The surface this nanobody covered was a patchwork of helical turns, short loops and a little strand, with polar and hydrophobic side chains lying side by side. It belonged to small ribosomal subunit protein uS19c. All structures and outcomes here were computed, not measured, so the effects on binding may be mistaken.

Our target sequence: MSRSLKKIPFISLSLLTKIEKMNKIGSNRNIIITWSRSSTILPLMVGYTFAVYNGREHIPLLISDQMIGYKLGEFVQTRVYLGHTKTDKKSKR

Our starting nanobody: QVQLVESGGGLVQAEGSLRLSCLVSGDIDSIYTLGWYRQAPGKQREFVARINSGDGTKYADSVRGRFTISKDNSKKTLYLQMGSLQPEDTAVYYCRLASIRLYWGQGTQVTVSS

Computed backbone of the complex, before any changes:
Amino acid sequence: MSRSLKKIPFISLSLLTKIEKMNKIGSNRNIIITWSRSSTILPLMVGYTFAVYNGREHIPLLISDQMIGYKLGEFVQTRVYLGHTKTDKKSKR
Amino acid sequence: QVQLVESGGGLVQAEGSLRLSCLVSGDIDSIYTLGWYRQAPGKQREFVARINSGDGTKYADSVRGRFTISKDNSKKTLYLQMGSLQPEDTAVYYCRLASIRLYWGQGTQVTVSS
């Protein structure tokens, strides 16, 4: 899916800062919480777990080599019913 | 520009030991993960071990307990100590640096004979 990128992949600066902090600690076990579904998965991110927002909650996602170049949000399904939420009638977010 | 040069590969008998080195040259970011991957003939390249800037390590299940990854920051060198080698460990071993960009070495052949 990381095909034909002619431009530098997007990644949010705040996410990079969190990754740097975790990488400097001698553990691979911490979970990085992010709302940045549009951030590109970089090689540095492999082996970390990212809790990615789906519109309702943060879903843990372990990054593997095969995911490099995709966006974080491509692996976390969006939860439901934005816009015309009234069709559900139940809850709003 | 970052370059990775592996060394230490060769022919070794089963149950033997071997130490691979990877010299990292050039300017690298302060955040990174260094690792070893391997590729046997006819197979996909597979993860072996990695170490992050803070010395956190991870190993593939197939090598845990037999291989040890380490680094020496002053020498800018990544190591893989391989013990209890088996013929199934025969492969080209690649050094890998993962930061914002991905860098690979050219590989070093390890051959384990019975």

I numbered each chain sequentially, without an antibody scheme. At the outset, the binder's CDR1 and CDR2 gathered around target Asn23, its CDR3 lay against target Pro43 and Leu44, and its Tyr37 and Arg96 held target Asp65. In each round, a script made one mutation in the best design so far, the template.

## Round 1: Tyr32→Arg

We began in CDR1 with Tyr32→Arg, a predicted gain that became the template. The tyrosine's backbone had hydrogen-bonded to target Asn23, whereas arginine only grazed Asn23 and Leu44. The benefit may have been indirect: binder Ile31 gained packing against target Lys24, and binder Ser53 formed a backbone-to-backbone hydrogen bond with Asn23.

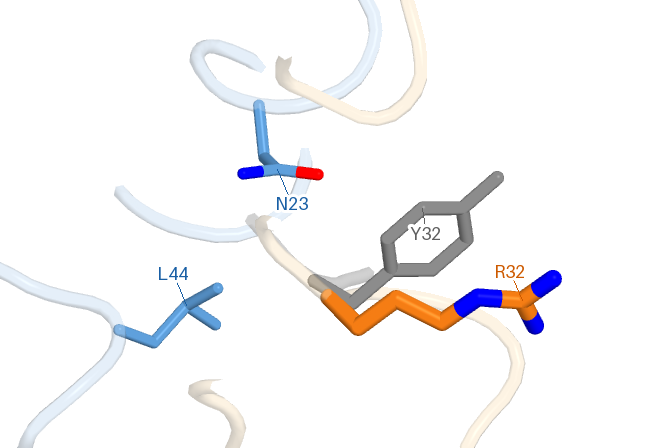
Tyr32→Arg, with the old side chain in gray, the new one in orange, and target Asn23 and Leu44 in blue. These views use one predicted model apiece and draw its polar contacts as dashes; a bond that most other predictions lack is treated as absent in the text.

## Round 2: Ser99→Glu

Ser99→Glu, in CDR3, was predicted to impair binding severely. Serine had shared a main-chain hydrogen bond with target Leu44, and with glutamate the binder could not be placed reliably. A long, charged side chain may have fitted poorly beside that hydrophobic residue.

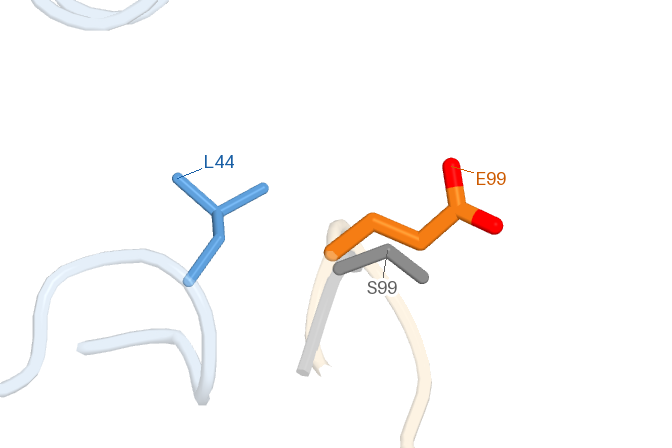
Ser99→Glu beside target Leu44.

## Round 3: Leu102→Pro

With Leu102→Pro, also in CDR3, the design was expected to be a much weaker binder. Leucine had rested against target Pro43, but the variant had no dependable pose. Proline restricts the backbone and lacks an amide hydrogen, so it may have distorted the loop as well as shortening its reach.

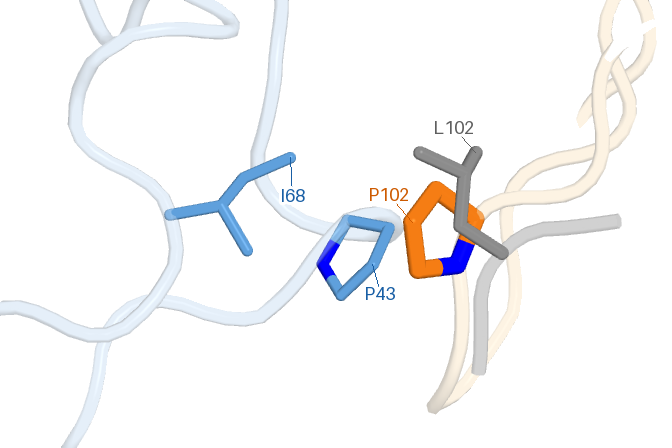
Leu102→Pro with target Pro43 and Ile68.

## Round 4: Ile31→Ser

Back in CDR1, Ile31→Ser brought a large predicted loss. Isoleucine had lain across target Glu20, Asn23, Lys24 and Leu44, and without it the binder's position became uncertain. Even charged residues offer carbon atoms to pack against, and serine was probably too small and polar to use them.

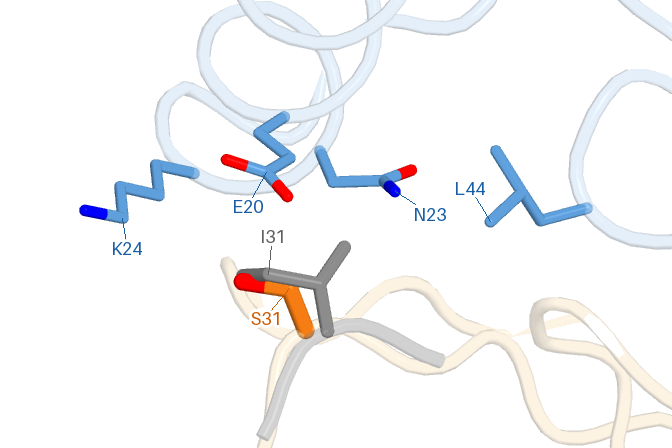
Ile31→Ser among target Glu20, Asn23, Lys24 and Leu44.

## Round 5: Asn52→Ser

Asn52→Ser, in CDR2, was expected to enhance affinity, and it joined Arg32 in the template. Asparagine had packed against target Asn23 and hydrogen-bonded to the backbone of target Ile25. Serine kept the packing and bonded to the backbone of Asn23 instead. The shorter side chain perhaps suited this spot better, although binder Ser53 gave up its packing and its backbone-to-backbone bond with Asn23.

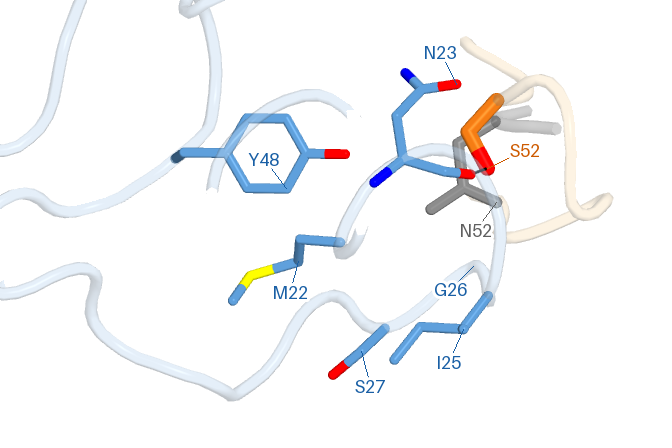
Asn52→Ser with target Asn23, Ile25 and their neighbors.

## Round 6: Ile31→Ser

Ile31→Ser returned on the updated template, and by the model the variant was again far less likely to bind. This CDR1 isoleucine had been covering target Glu20, Asn23 and Lys24, while serine yielded no trustworthy complex. The change in CDR2 had apparently not made that packing dispensable.

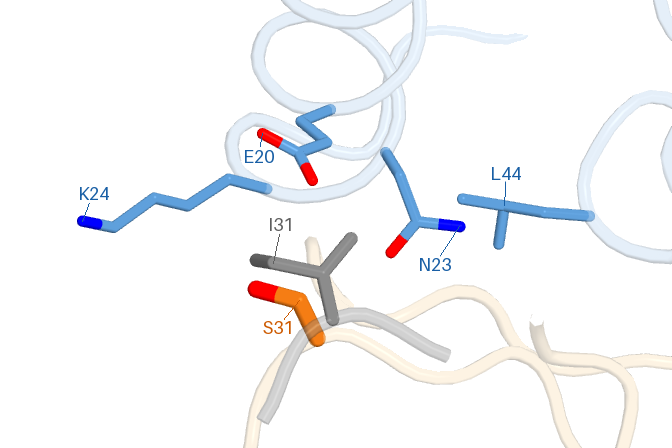
Ile31→Ser laid onto the template's pose, with target Glu20, Asn23, Lys24 and Leu44.

## Round 7: Ser99→Ile

In CDR3, Ser99→Ile was expected to reduce affinity sharply. Where serine had made its main-chain bond to target Leu44, isoleucine left the binding mode unresolved. A hydrophobic replacement had now fared as poorly as a charged one, suggesting a problem with bulk or with losing the hydroxyl.

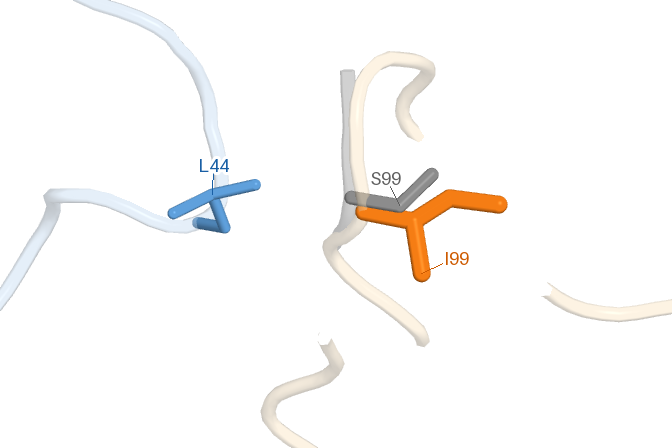
Ser99→Ile next to target Leu44.

## Round 8: Gly54→Ala

Gly54→Ala added a methyl group to CDR2, and the predicted loss was large. Glycine had bonded backbone to backbone with target Asn23, but the alanine variant found no convincing placement. Glycine can adopt backbone angles that strain other residues, and this turn may have needed them.

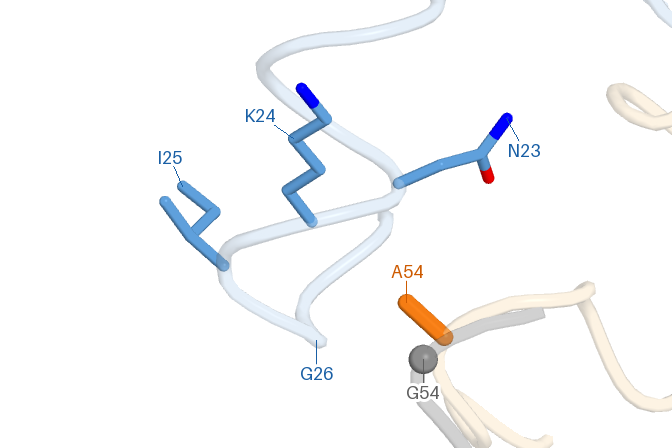
Gly54→Ala alongside target Asn23, Lys24, Ile25 and Gly26.

## Round 9: Ala98→Tyr

A far weaker binder was expected from Ala98→Tyr in CDR3. Alanine's methyl had sat against target Pro43, and with tyrosine no reliable arrangement emerged. Aromatic rings often stack well on proline, but there was probably no room for one here.

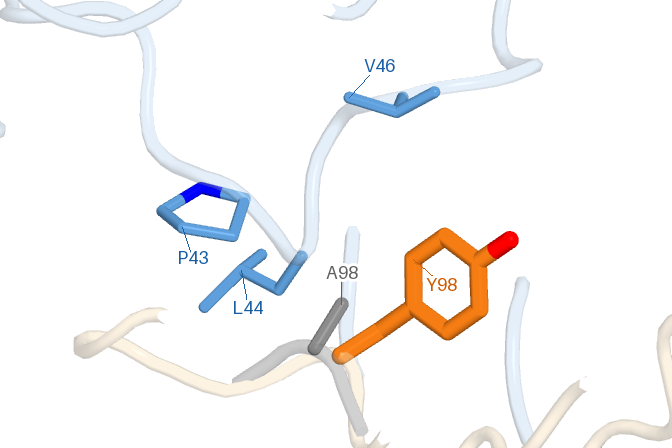
Ala98→Tyr with target Pro43, Leu44 and Val46.

## Round 10: Arg50→Lys

Arg50→Lys, in CDR2, was predicted to impair binding greatly. Arginine had packed against target Gly47, whereas lysine hydrogen-bonded to the backbone of target Val46. The binder shifted, and its Tyr37 lost both packing and a hydrogen bond with target Asp65. Positive charge alone seemed insufficient, perhaps because arginine's reach and flat tip helped set the orientation.

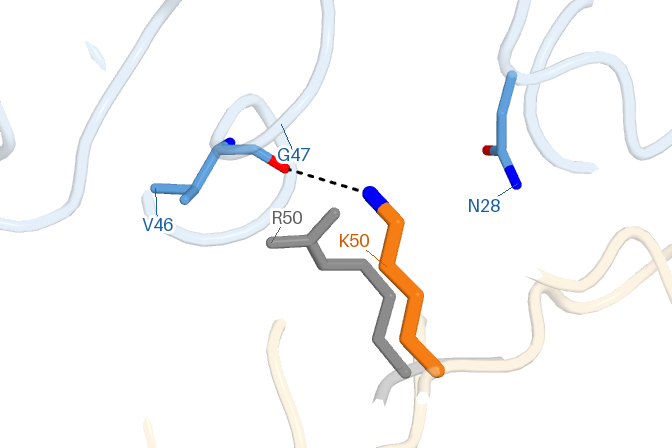
Arg50→Lys near target Asn28, Val46 and Gly47.

## Round 11: Leu102→Asp

Leu102→Asp, in CDR3, was a predicted loss. Aspartate still lay against target Pro43, as leucine had, but binder Tyr37 no longer packed against or bonded to target Asp65. A carboxylate is a poor partner for a nonpolar ring, and the mismatch may have unsettled that framework contact.

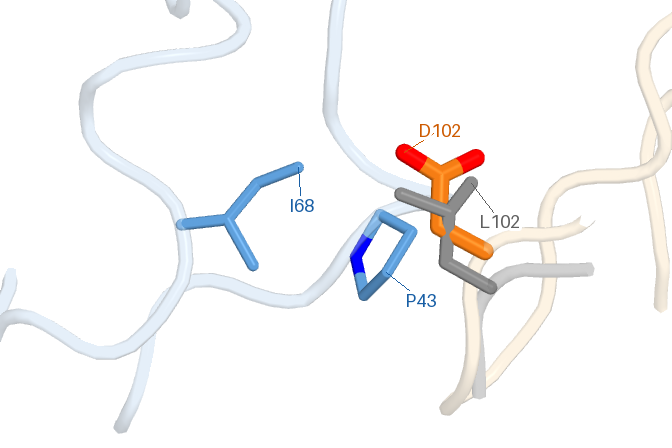
Leu102→Asp beside target Pro43 and Ile68.

## Round 12: Ser53→Leu

Ser53→Leu, in CDR2, made binding much less likely, by the model. Serine had hydrogen-bonded to target Asn23 through both backbone and side chain, and the leucine variant could not be positioned with confidence. Losing the hydroxyl, adding bulk, or both could have been responsible.

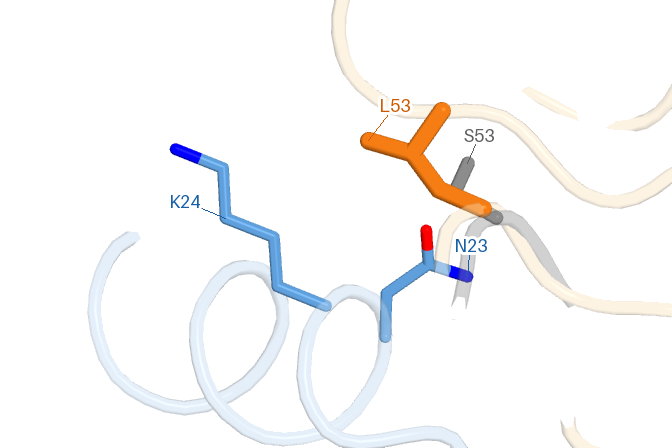
Ser53→Leu with target Asn23 and Lys24.

## Round 13: Gly56→Ala

Farther along CDR2, Gly56→Ala left predicted binding essentially unchanged. Glycine had only brushed target Gly26 and Asn28. Alanine settled against Gly26, and binder Ser53 regained packing with target Asn23. The extra contacts brought no clear advantage, and the template kept its glycine.

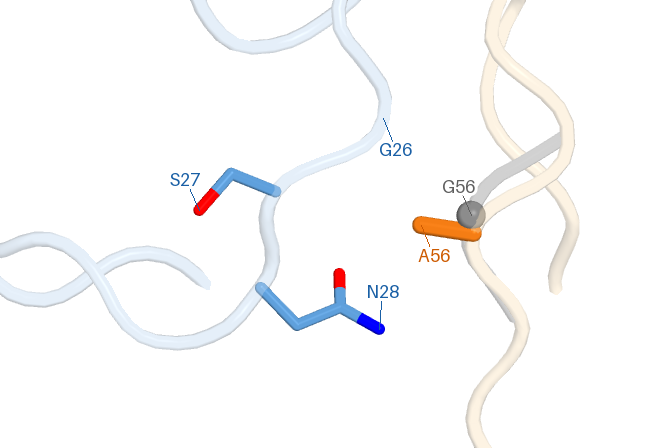
Gly56→Ala near target Gly26, Ser27 and Asn28.

## Round 14: Gly54→Thr

Gly54→Thr, in CDR2, was expected to reduce affinity drastically. Glycine's main-chain bond with target Asn23 gave way to an ill-defined complex. Together with the alanine result, this suggested that the position needed glycine's flexibility or had no space for a side chain.

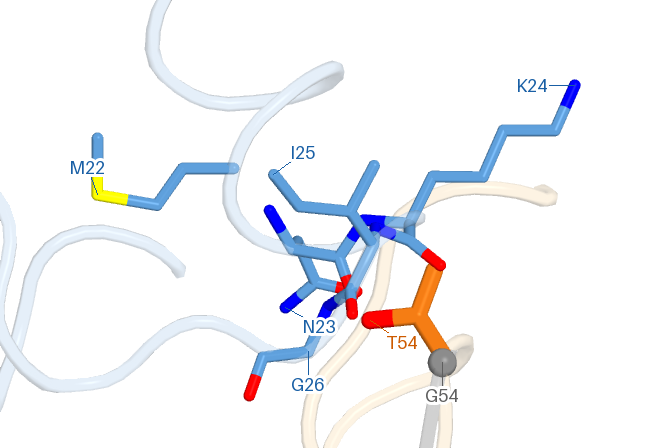
Gly54→Thr laid onto the template's pose, with target Met22 through Gly26.

## Round 15: Lys58→Trp

Lys58→Trp, in CDR2, was predicted to improve binding and was carried forward with Arg32 and Ser52. Lysine had scarcely reached target Asn28. Tryptophan spread over target Asn28, Gly47 and Tyr48 and hydrogen-bonded to the backbone of Gly47. Its indole offers both a broad face and a hydrogen-bond donor, which plausibly suited this stretch of loop and strand.

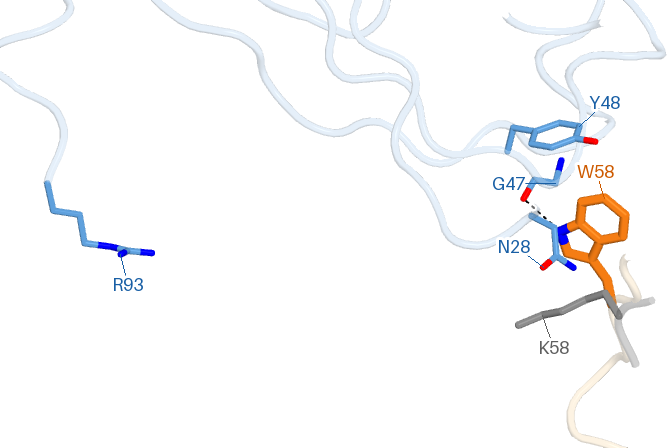
Lys58→Trp with target Asn28, Gly47, Tyr48 and Arg93.

## Round 16: Ser99→Thr

After Ser99→Thr in CDR3, expected affinity was about the same, and the template retained serine. Threonine preserved the main-chain hydrogen bond to target Leu44. Since it branches next to the backbone just as isoleucine does, small size or a hydroxyl seemed to matter more here than branching.

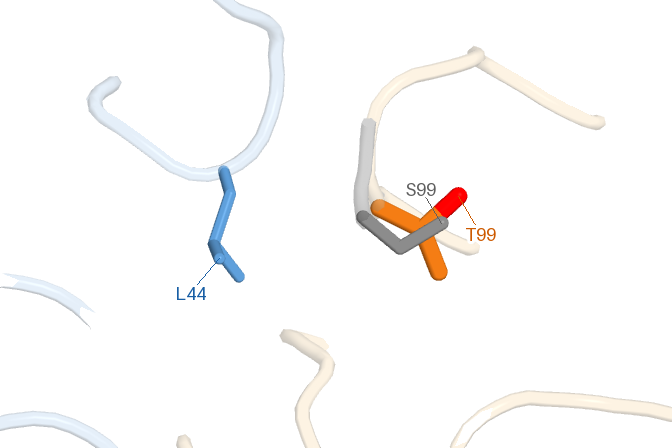
Ser99→Thr beside target Leu44.

## Round 17: Ala98→Asn

The CDR3 mutation Ala98→Asn gave a steep predicted loss. Alanine had fitted against target Pro43, while asparagine left the binder without a credible pose. As with tyrosine, crowding was a plausible cause, here perhaps worsened by a polar amide facing the proline ring.

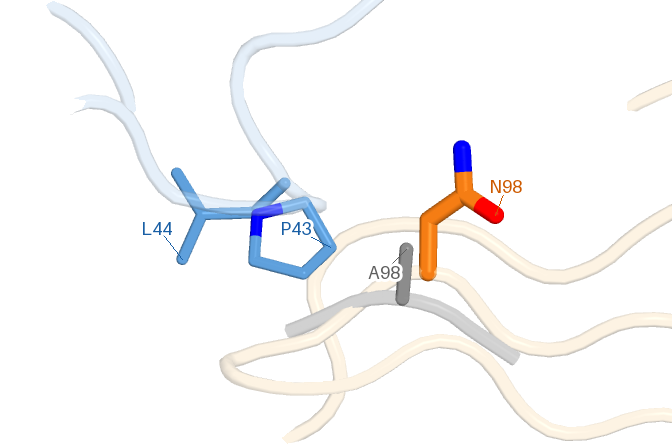
Ala98→Asn near target Pro43 and Leu44.

## Round 18: Thr33→Asp

With Thr33→Asp in CDR1, the nanobody was expected to be a far weaker binder. Threonine had hydrogen-bonded to target Asn23, and the variant's placement was too uncertain to interpret. Charged aspartate cannot donate a hydrogen bond as a hydroxyl can, and burying it may have been costly.

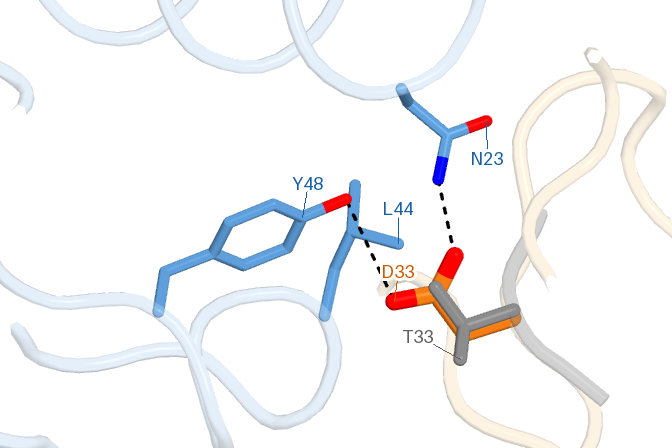
Thr33→Asp with target Asn23, Leu44 and Tyr48.

## What the predictions favored

The best design overall combined Tyr32→Arg, Asn52→Ser and Lys58→Trp. It had a confidently modelled interface and was expected to be a much stronger binder than the starting nanobody.

Our final sequence: QVQLVESGGGLVQAEGSLRLSCLVSGDIDSIRTLGWYRQAPGKQREFVARISSGDGTWYADSVRGRFTISKDNSKKTLYLQMGSLQPEDTAVYYCRLASIRLYWGQGTQVTVSS

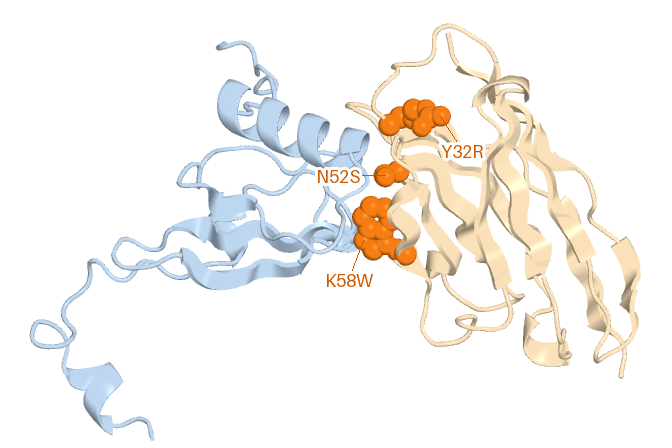
The whole final complex, with the target in pale blue, the binder in pale orange, and side chains that differ from the start as orange spheres.

So what did this target want from a binder? Around target Asn23, the predictions favored small hydroxyl side chains at binder positions 33, 52 and 53, glycine at 54, and the hydrophobic bulk of Ile31. Arginine was preferred to tyrosine at binder position 32, though its own contacts did not explain why.

At target Pro43 and Leu44, they favored a close-fitting CDR3, with tiny Ala98, serine or threonine at 99, and hydrophobic Leu102. The one place where added bulk gave a predicted gain was binder position 58, whose tryptophan covered target Asn28, Gly47 and Tyr48. Target Asp65 was held by binder Tyr37 and, in the final design, by salt bridges from binder Arg50 and Arg96. Tyr37 and Arg96 were never mutated, but both variants seen to lose the Tyr37 contact were predicted to bind less well.

The predictions argued against enlarging binder positions 53, 54 or 98, putting glutamate or isoleucine at 99, and introducing aspartate at 33 or 102. They also disfavored serine at 31, proline at 102, and even the seemingly conservative lysine at 50.